Researcher: What surface does this antibody Fv cover on the DUF4258 domain-containing protein from Gammaproteobacteria?

The target sequence is: MKKNNPQGTVVFTLSEYTARKIINDLAENHTDRIRWSKHIKERMLERGVTTGQVLALLKSKRSVFREGPYLEINGDWKFNIKGMAAGSIIELSVAIKNHNDNPTSILITVWVH

The starting Fv is: VH: QVQLQQSGTELVMPGASVKMSCKASGYTFLLYRIHWVKQRPGQGLEWIGSIDPEDDEISHNEKFKGKATLTVDESSSTAYMQLSSLTSEDSAVYFCSRRGRNGNAMAYWGQGTSVTVSS VL: DIVLTQSPAILSVSPGERVSFSCRASQNINNFLHWYQQRTNESPRLIIKYATESISGIPSRFSGSGSGTDFTLSINSVESEDIADYYCQQTIKYPVTFGGGTKLELK

Modeller: It covers mostly strands, notably the target's stretch from Arg66 through Glu67 and Tyr70 into a loop at Ile73 and Asn74, and reaches a helix at target His39. Numbering is sequential along each chain, and heavy or light marks an antibody residue. All structures and outcomes here come from computation, not from measurement.

Researcher: With the starting design as the template, what do heavy N102Y and light I92L do?

Modeller: The mutant ranks worse. Heavy Asn102 hydrogen-bonds to target Glu67 and Gly68, whereas tyrosine finds no lasting partner. Light Leu92 leaves target Phe12 and only grazes Ile73. The pose also moves, and neither substitution can be blamed alone.

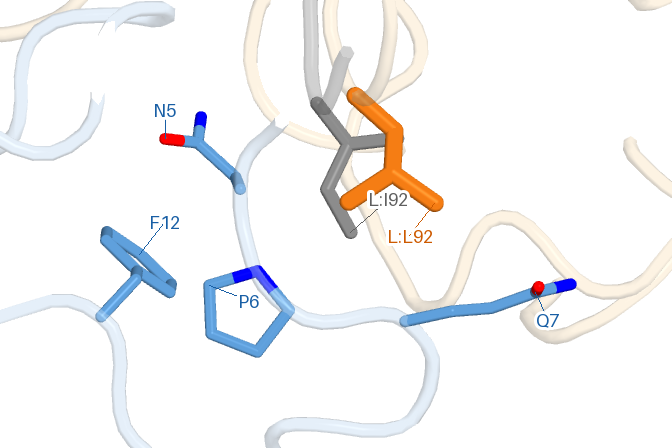
Light I92L near target Pro6 and Phe12, with the old side chain gray, the new one orange and target residues blue. Here and below, any dashes link polar atoms that lie close in one sampled model; the description keeps to bonds found in a majority of the models.

Researcher: How about heavy N104Y with light I92E?

Modeller: Predicted binding is far weaker. In the template, heavy Asn104 hydrogen-bonds to the backbone of target Leu71 and rests against Ile73, while light Ile92 meets target Phe12. The mutant cannot be placed reliably, so its contacts are unknown.

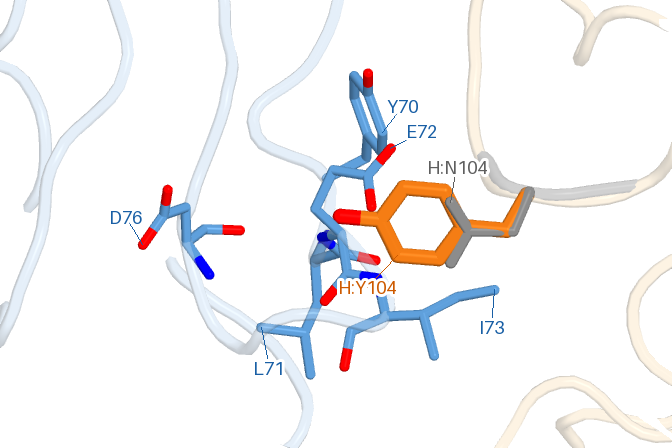
Heavy N104Y laid onto the template's pose, beside target Leu71, Glu72 and Ile73.

Researcher: And light F32A with light Y94L?

Modeller: That pair is predicted to impair binding. Light Ala32 loses the phenylalanine's contact with target Phe12. Light Leu94 still meets target Ile73, but the contact with Asn74 and the backbone hydrogen bond to Asn4 disappear as the pose shifts. Either substitution could be responsible.

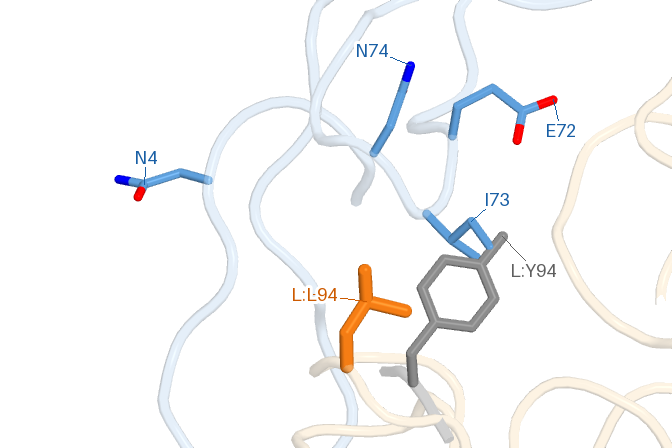
Light Y94L with target Asn4, Ile73 and Asn74.

Researcher: What does light I92S do by itself?

Modeller: It ranks about the same, and the template stays. The small, polar serine gives up target Phe12 and only brushes Ile73, suggesting that this hydrophobic contact is dispensable in the present template.

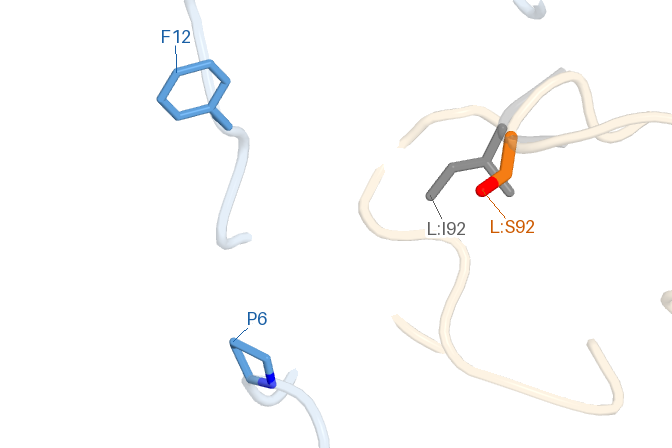
Light I92S with target Pro6 and Phe12.

Researcher: What happens with heavy R99H and light Y94V?

Modeller: The modelled interaction gets stronger, and this mutant becomes the template. Heavy Arg99 forms a salt bridge with target Glu67 and a hydrogen bond to Tyr70; histidine stays against that ring but hydrogen-bonds to target Glu72 instead. Light Val94 keeps just a faint touch on target Ile73.

In the shifted pose, heavy Arg33 meets target Glu72, heavy His35 meets target Ile73, and the backbone of heavy Leu31 bonds to target Lys78. The shorter side chains may let the heavy chain settle more snugly, though the credit belongs to the pair.

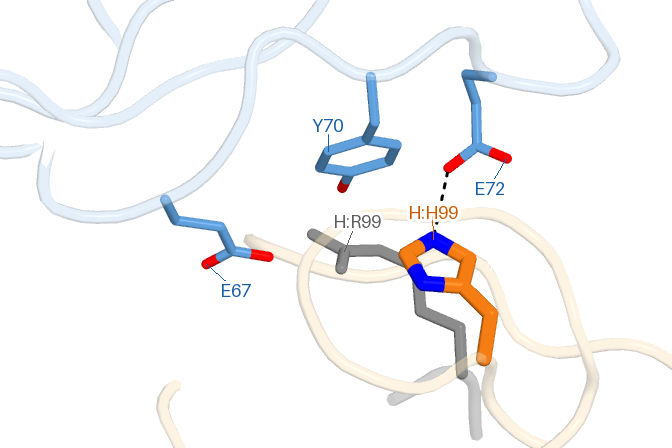
Heavy R99H with target Glu67, Tyr70 and Glu72.

Researcher: What about heavy Y32W and heavy G103S?

Modeller: They make a poorer predicted binder. Both positions remain at the fringe of target Glu67 or Tyr70. Elsewhere, light Asn30, Phe32 and Ile92 leave target Phe12, which may outweigh new contacts with target Val11 and Glu72.

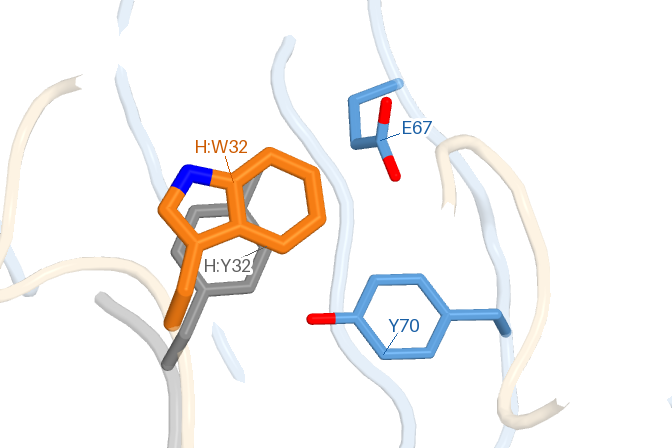
Heavy Y32W with target Glu67 and Tyr70.

Researcher: How does heavy S59R fare?

Modeller: It ranks worse. Serine only skims target Ile73 and Asn74, while arginine lies against Asn74 and light Val94 closes on target Ile73. These added contacts do not explain the decline.

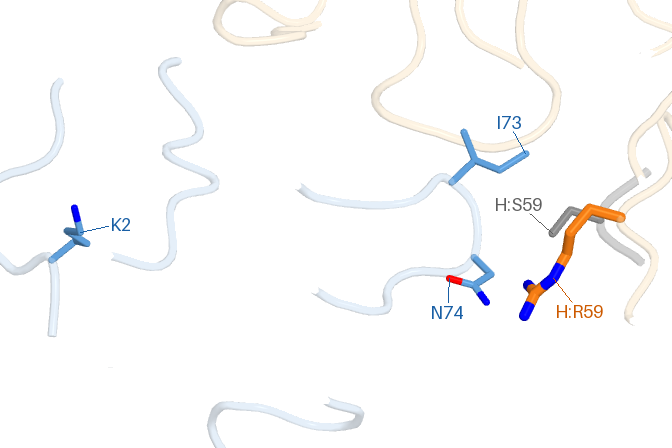
Heavy S59R with target Lys2, Ile73 and Asn74.

Researcher: And heavy H99A together with heavy N104T?

Modeller: Predicted binding is essentially unchanged, so neither is kept. Heavy Ala99 loses target Tyr70 and Glu72. Heavy Thr104 lacks the hydrogen bond to target Leu71 but sits against Glu72 and Ile73. One substitution may offset the other, or the lost contacts may matter little.

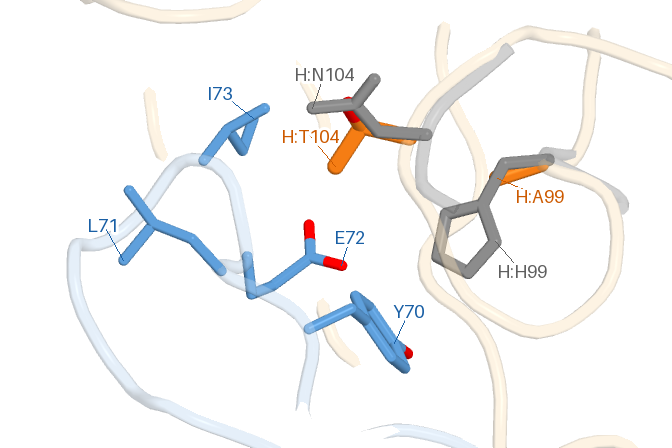
Heavy N104T and H99A with target Tyr70, Leu71, Glu72 and Ile73.

Researcher: What comes of light I92W?

Modeller: The modelled interaction gets much weaker. Tryptophan lies against target Asn5 and Pro6 instead of Phe12, and heavy Leu31 loses its hold on target Lys78 and Ile108. The bulky ring may disturb the fit well beyond its own loop.

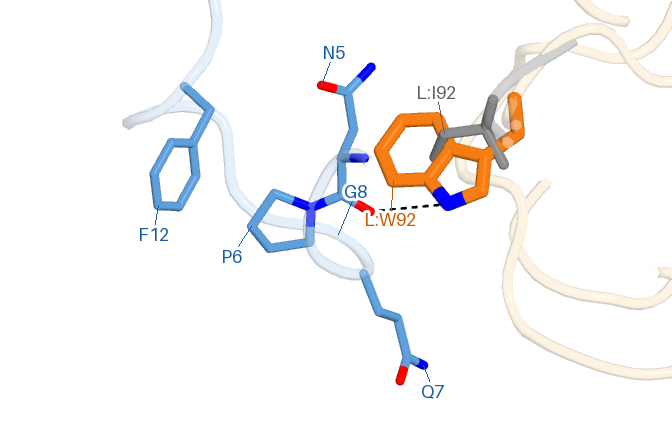
Light I92W with target Asn5, Pro6 and Phe12.

Researcher: What does heavy N104Y do alone?

Modeller: It ranks far worse, again without a dependable pose. This substitution is therefore damaging even without light I92E. Since threonine is tolerated alongside heavy H99A, the likely problem is fitting a large ring beside target Leu71 and Ile73.

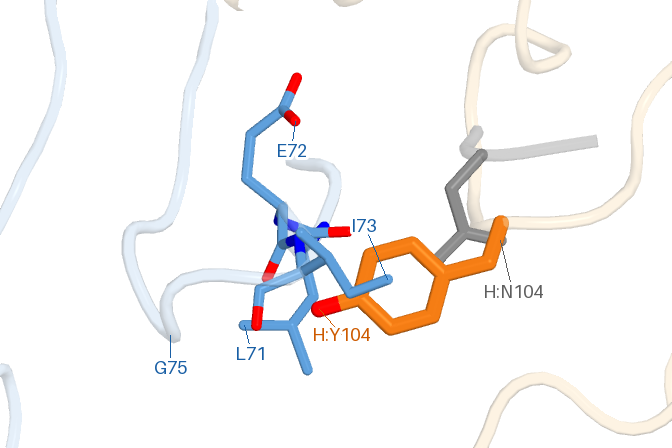
Heavy N104Y with target Leu71, Glu72 and Ile73.

Researcher: How about heavy H99R with heavy R101P?

Modeller: Predicted binding is weaker. Heavy Arg99 regains its bonds to target Glu67 and Tyr70, but proline removes heavy Arg101's salt bridge to target Glu67 and its hydrogen bond to the Arg66 backbone. Proline may also constrain CDR-H3, although the pairing hides each substitution's share.

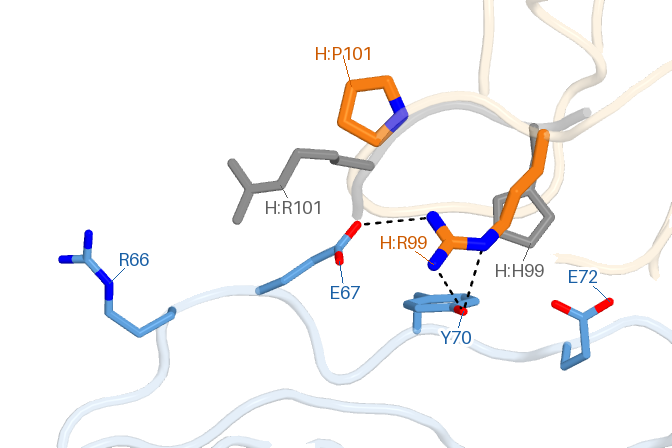
Heavy H99R and R101P with target Arg66, Glu67, Tyr70 and Glu72.

Researcher: And light I92A?

Modeller: This is a poorer predicted binder. Alanine loses target Phe12 and finds nothing in its place. Serine loses that contact harmlessly in the starting design, so its value may depend on the template's pose.

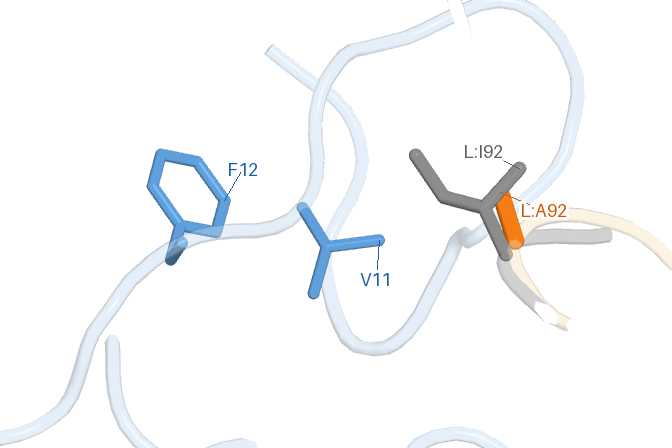
Light I92A with target Val11 and Phe12.

Researcher: What is the effect of light V94L?

Modeller: The mutant ranks about level with the template, and valine stays. The longer leucine reaches target Ile73 more fully, but heavy Trp47 loses that same residue and heavy Leu31 loses target Ile108. The gain and losses plausibly cancel.

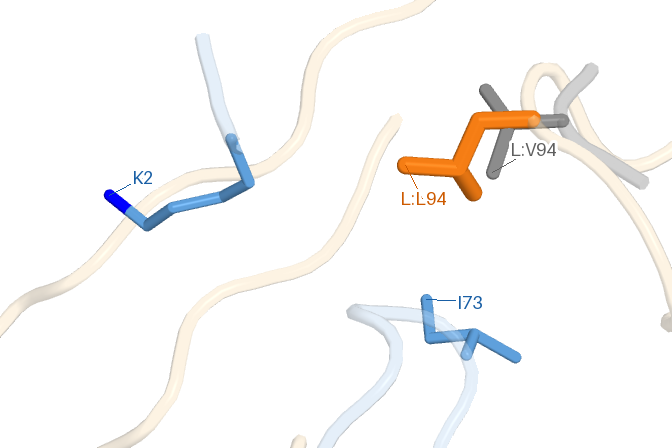
Light V94L with target Lys2 and Ile73.

Researcher: How does heavy Y32R fare?

Modeller: It is predicted to improve binding and joins the template. Tyrosine at this CDR-H1 position only grazes target Glu67 and Tyr70, whereas the long, positive arginine forms a salt bridge with Glu67. Heavy Arg101 gives up its own bridge to that glutamate, which suggests that heavy position 32 is better placed to supply the charge.

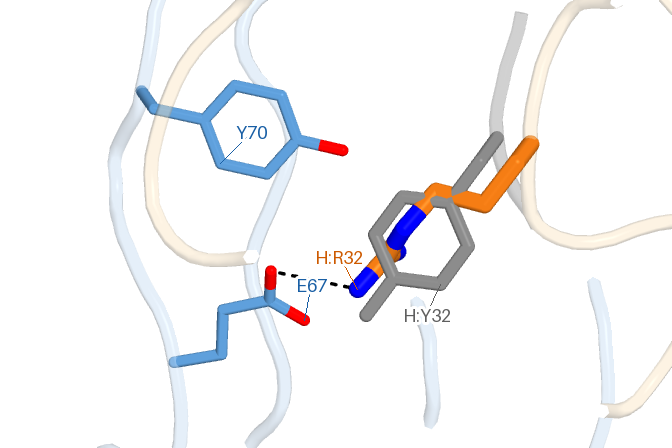
Heavy Y32R with target Glu67 and Tyr70.

Researcher: What about light Y50P?

Modeller: Predicted binding is much weaker. Neither residue has a stable target contact, so the effect is probably indirect, perhaps through proline distorting CDR-L2. Elsewhere, heavy Leu31 loses its bond to target Lys78, heavy Glu54 leaves target Ser37, and light Val94 slips from target Ile73.

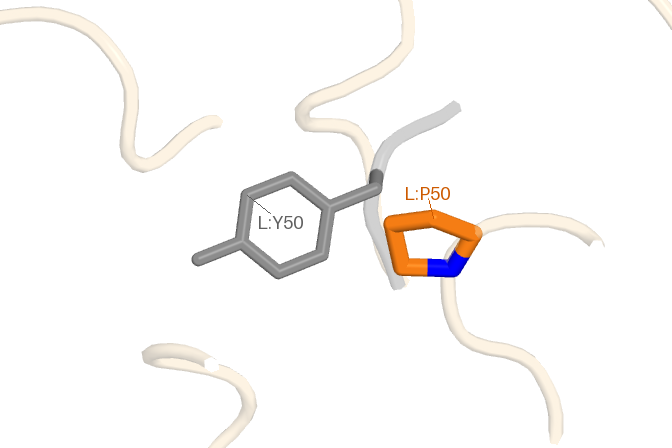
Light Y50P, with no target residue near enough to be drawn.

Researcher: And heavy L31S?

Modeller: The mutant ranks far worse. Leucine nestles against target Ile108 and Trp111 while its backbone hydrogen-bonds to Lys78. Serine merely brushes that lysine, and seems too short and polar to cover the hydrophobic patch.

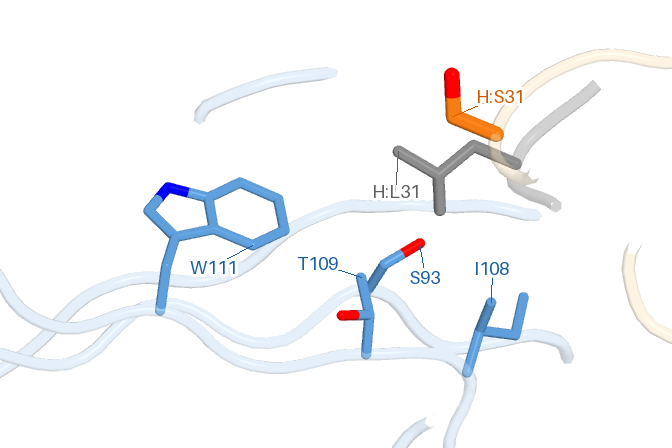
Heavy L31S with target Ile108, Thr109 and Trp111.

Researcher: What do heavy R33Y and light T52W do?

Modeller: The modelled interaction gets weaker. Heavy Tyr33 still lies against target Glu72 and Ile73 and adds a hydrogen bond to Asn74, but lacks arginine's salt bridge with Glu72. Light Trp52 reaches target Lys3, where threonine has no steady partner. The lost charge is a plausible cause, but it is not isolated.

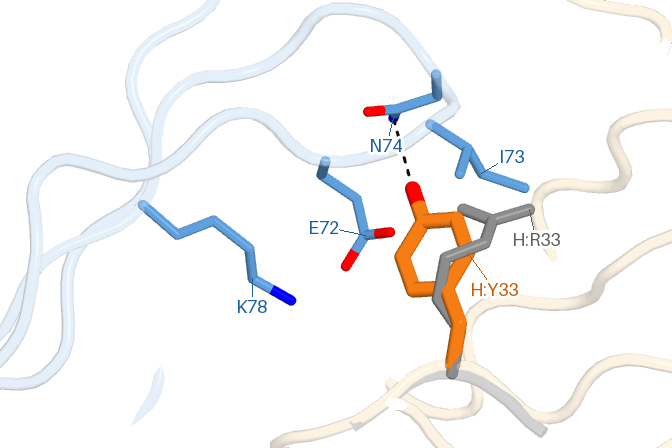
Heavy R33Y with target Glu72, Ile73 and Asn74.

Researcher: How about heavy L31N with heavy G103H?

Modeller: They are predicted to impair binding. Heavy Asn31 keeps the backbone bond to target Lys78 but loses Ile108 and Trp111, while heavy His103, like glycine, scarcely meets target Tyr70. This fits a need for a hydrophobic side chain at heavy position 31, though the histidine may contribute.

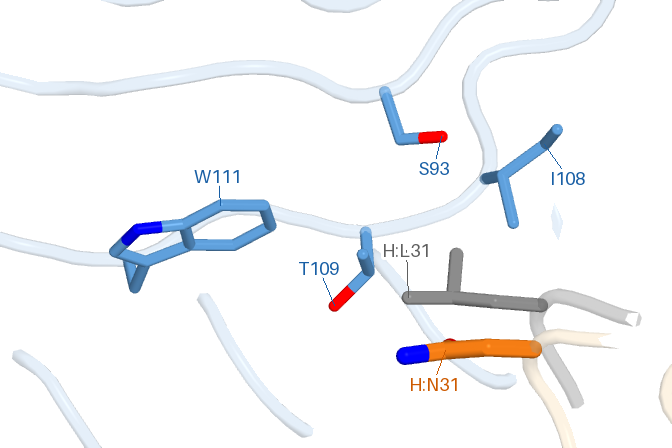
Heavy L31N with target Ile108, Thr109 and Trp111.

Researcher: Which design is best overall?

Modeller: The template carrying heavy Y32R, heavy R99H and light Y94V. It ranks far better than the start, and its interface is predicted with confidence.

Its sequence is: VH: QVQLQQSGTELVMPGASVKMSCKASGYTFLLRRIHWVKQRPGQGLEWIGSIDPEDDEISHNEKFKGKATLTVDESSSTAYMQLSSLTSEDSAVYFCSRHGRNGNAMAYWGQGTSVTVSS VL: DIVLTQSPAILSVSPGERVSFSCRASQNINNFLHWYQQRTNESPRLIIKYATESISGIPSRFSGSGSGTDFTLSINSVESEDIADYYCQQTIKVPVTFGGGTKLELK

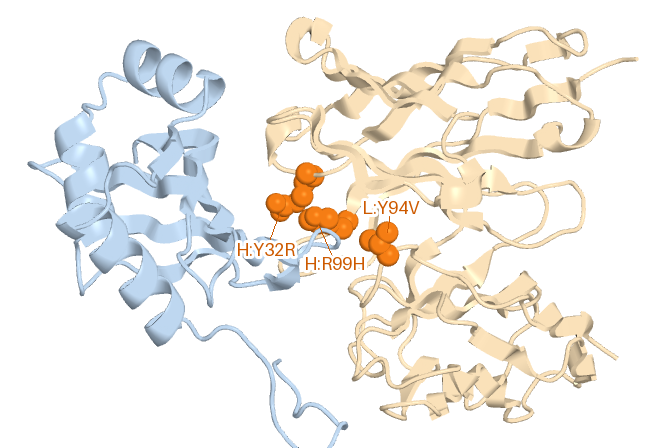
The whole final complex, with the target pale blue, the binder pale orange and side chains that differ from the start as orange spheres.

Researcher: What does this target want from a binder?

Modeller: The predictions favor a hydrophobic side chain at heavy position 31, with leucine covering target Ile108 and Trp111, and a positive one next to it, with heavy Arg32 facing target Glu67. Single substitutions support both. The evidence for heavy Arg33 facing target Glu72, and for heavy Arg101 and Asn102 bonding along target Arg66 to Gly68, comes only from pairs.

Around target Tyr70 to Ile73, they favor modest size: heavy His99 together with valine or leucine at light position 94, and a compact polar residue such as asparagine at heavy position 104. Isoleucine remains the safest choice at light position 92.

They argue most strongly against serine at heavy 31, tyrosine at heavy 104, tryptophan at light 92 and proline at light 50. An extra contact is no guarantee of stronger predicted binding, so each substitution needs judging by what happens across the whole interface.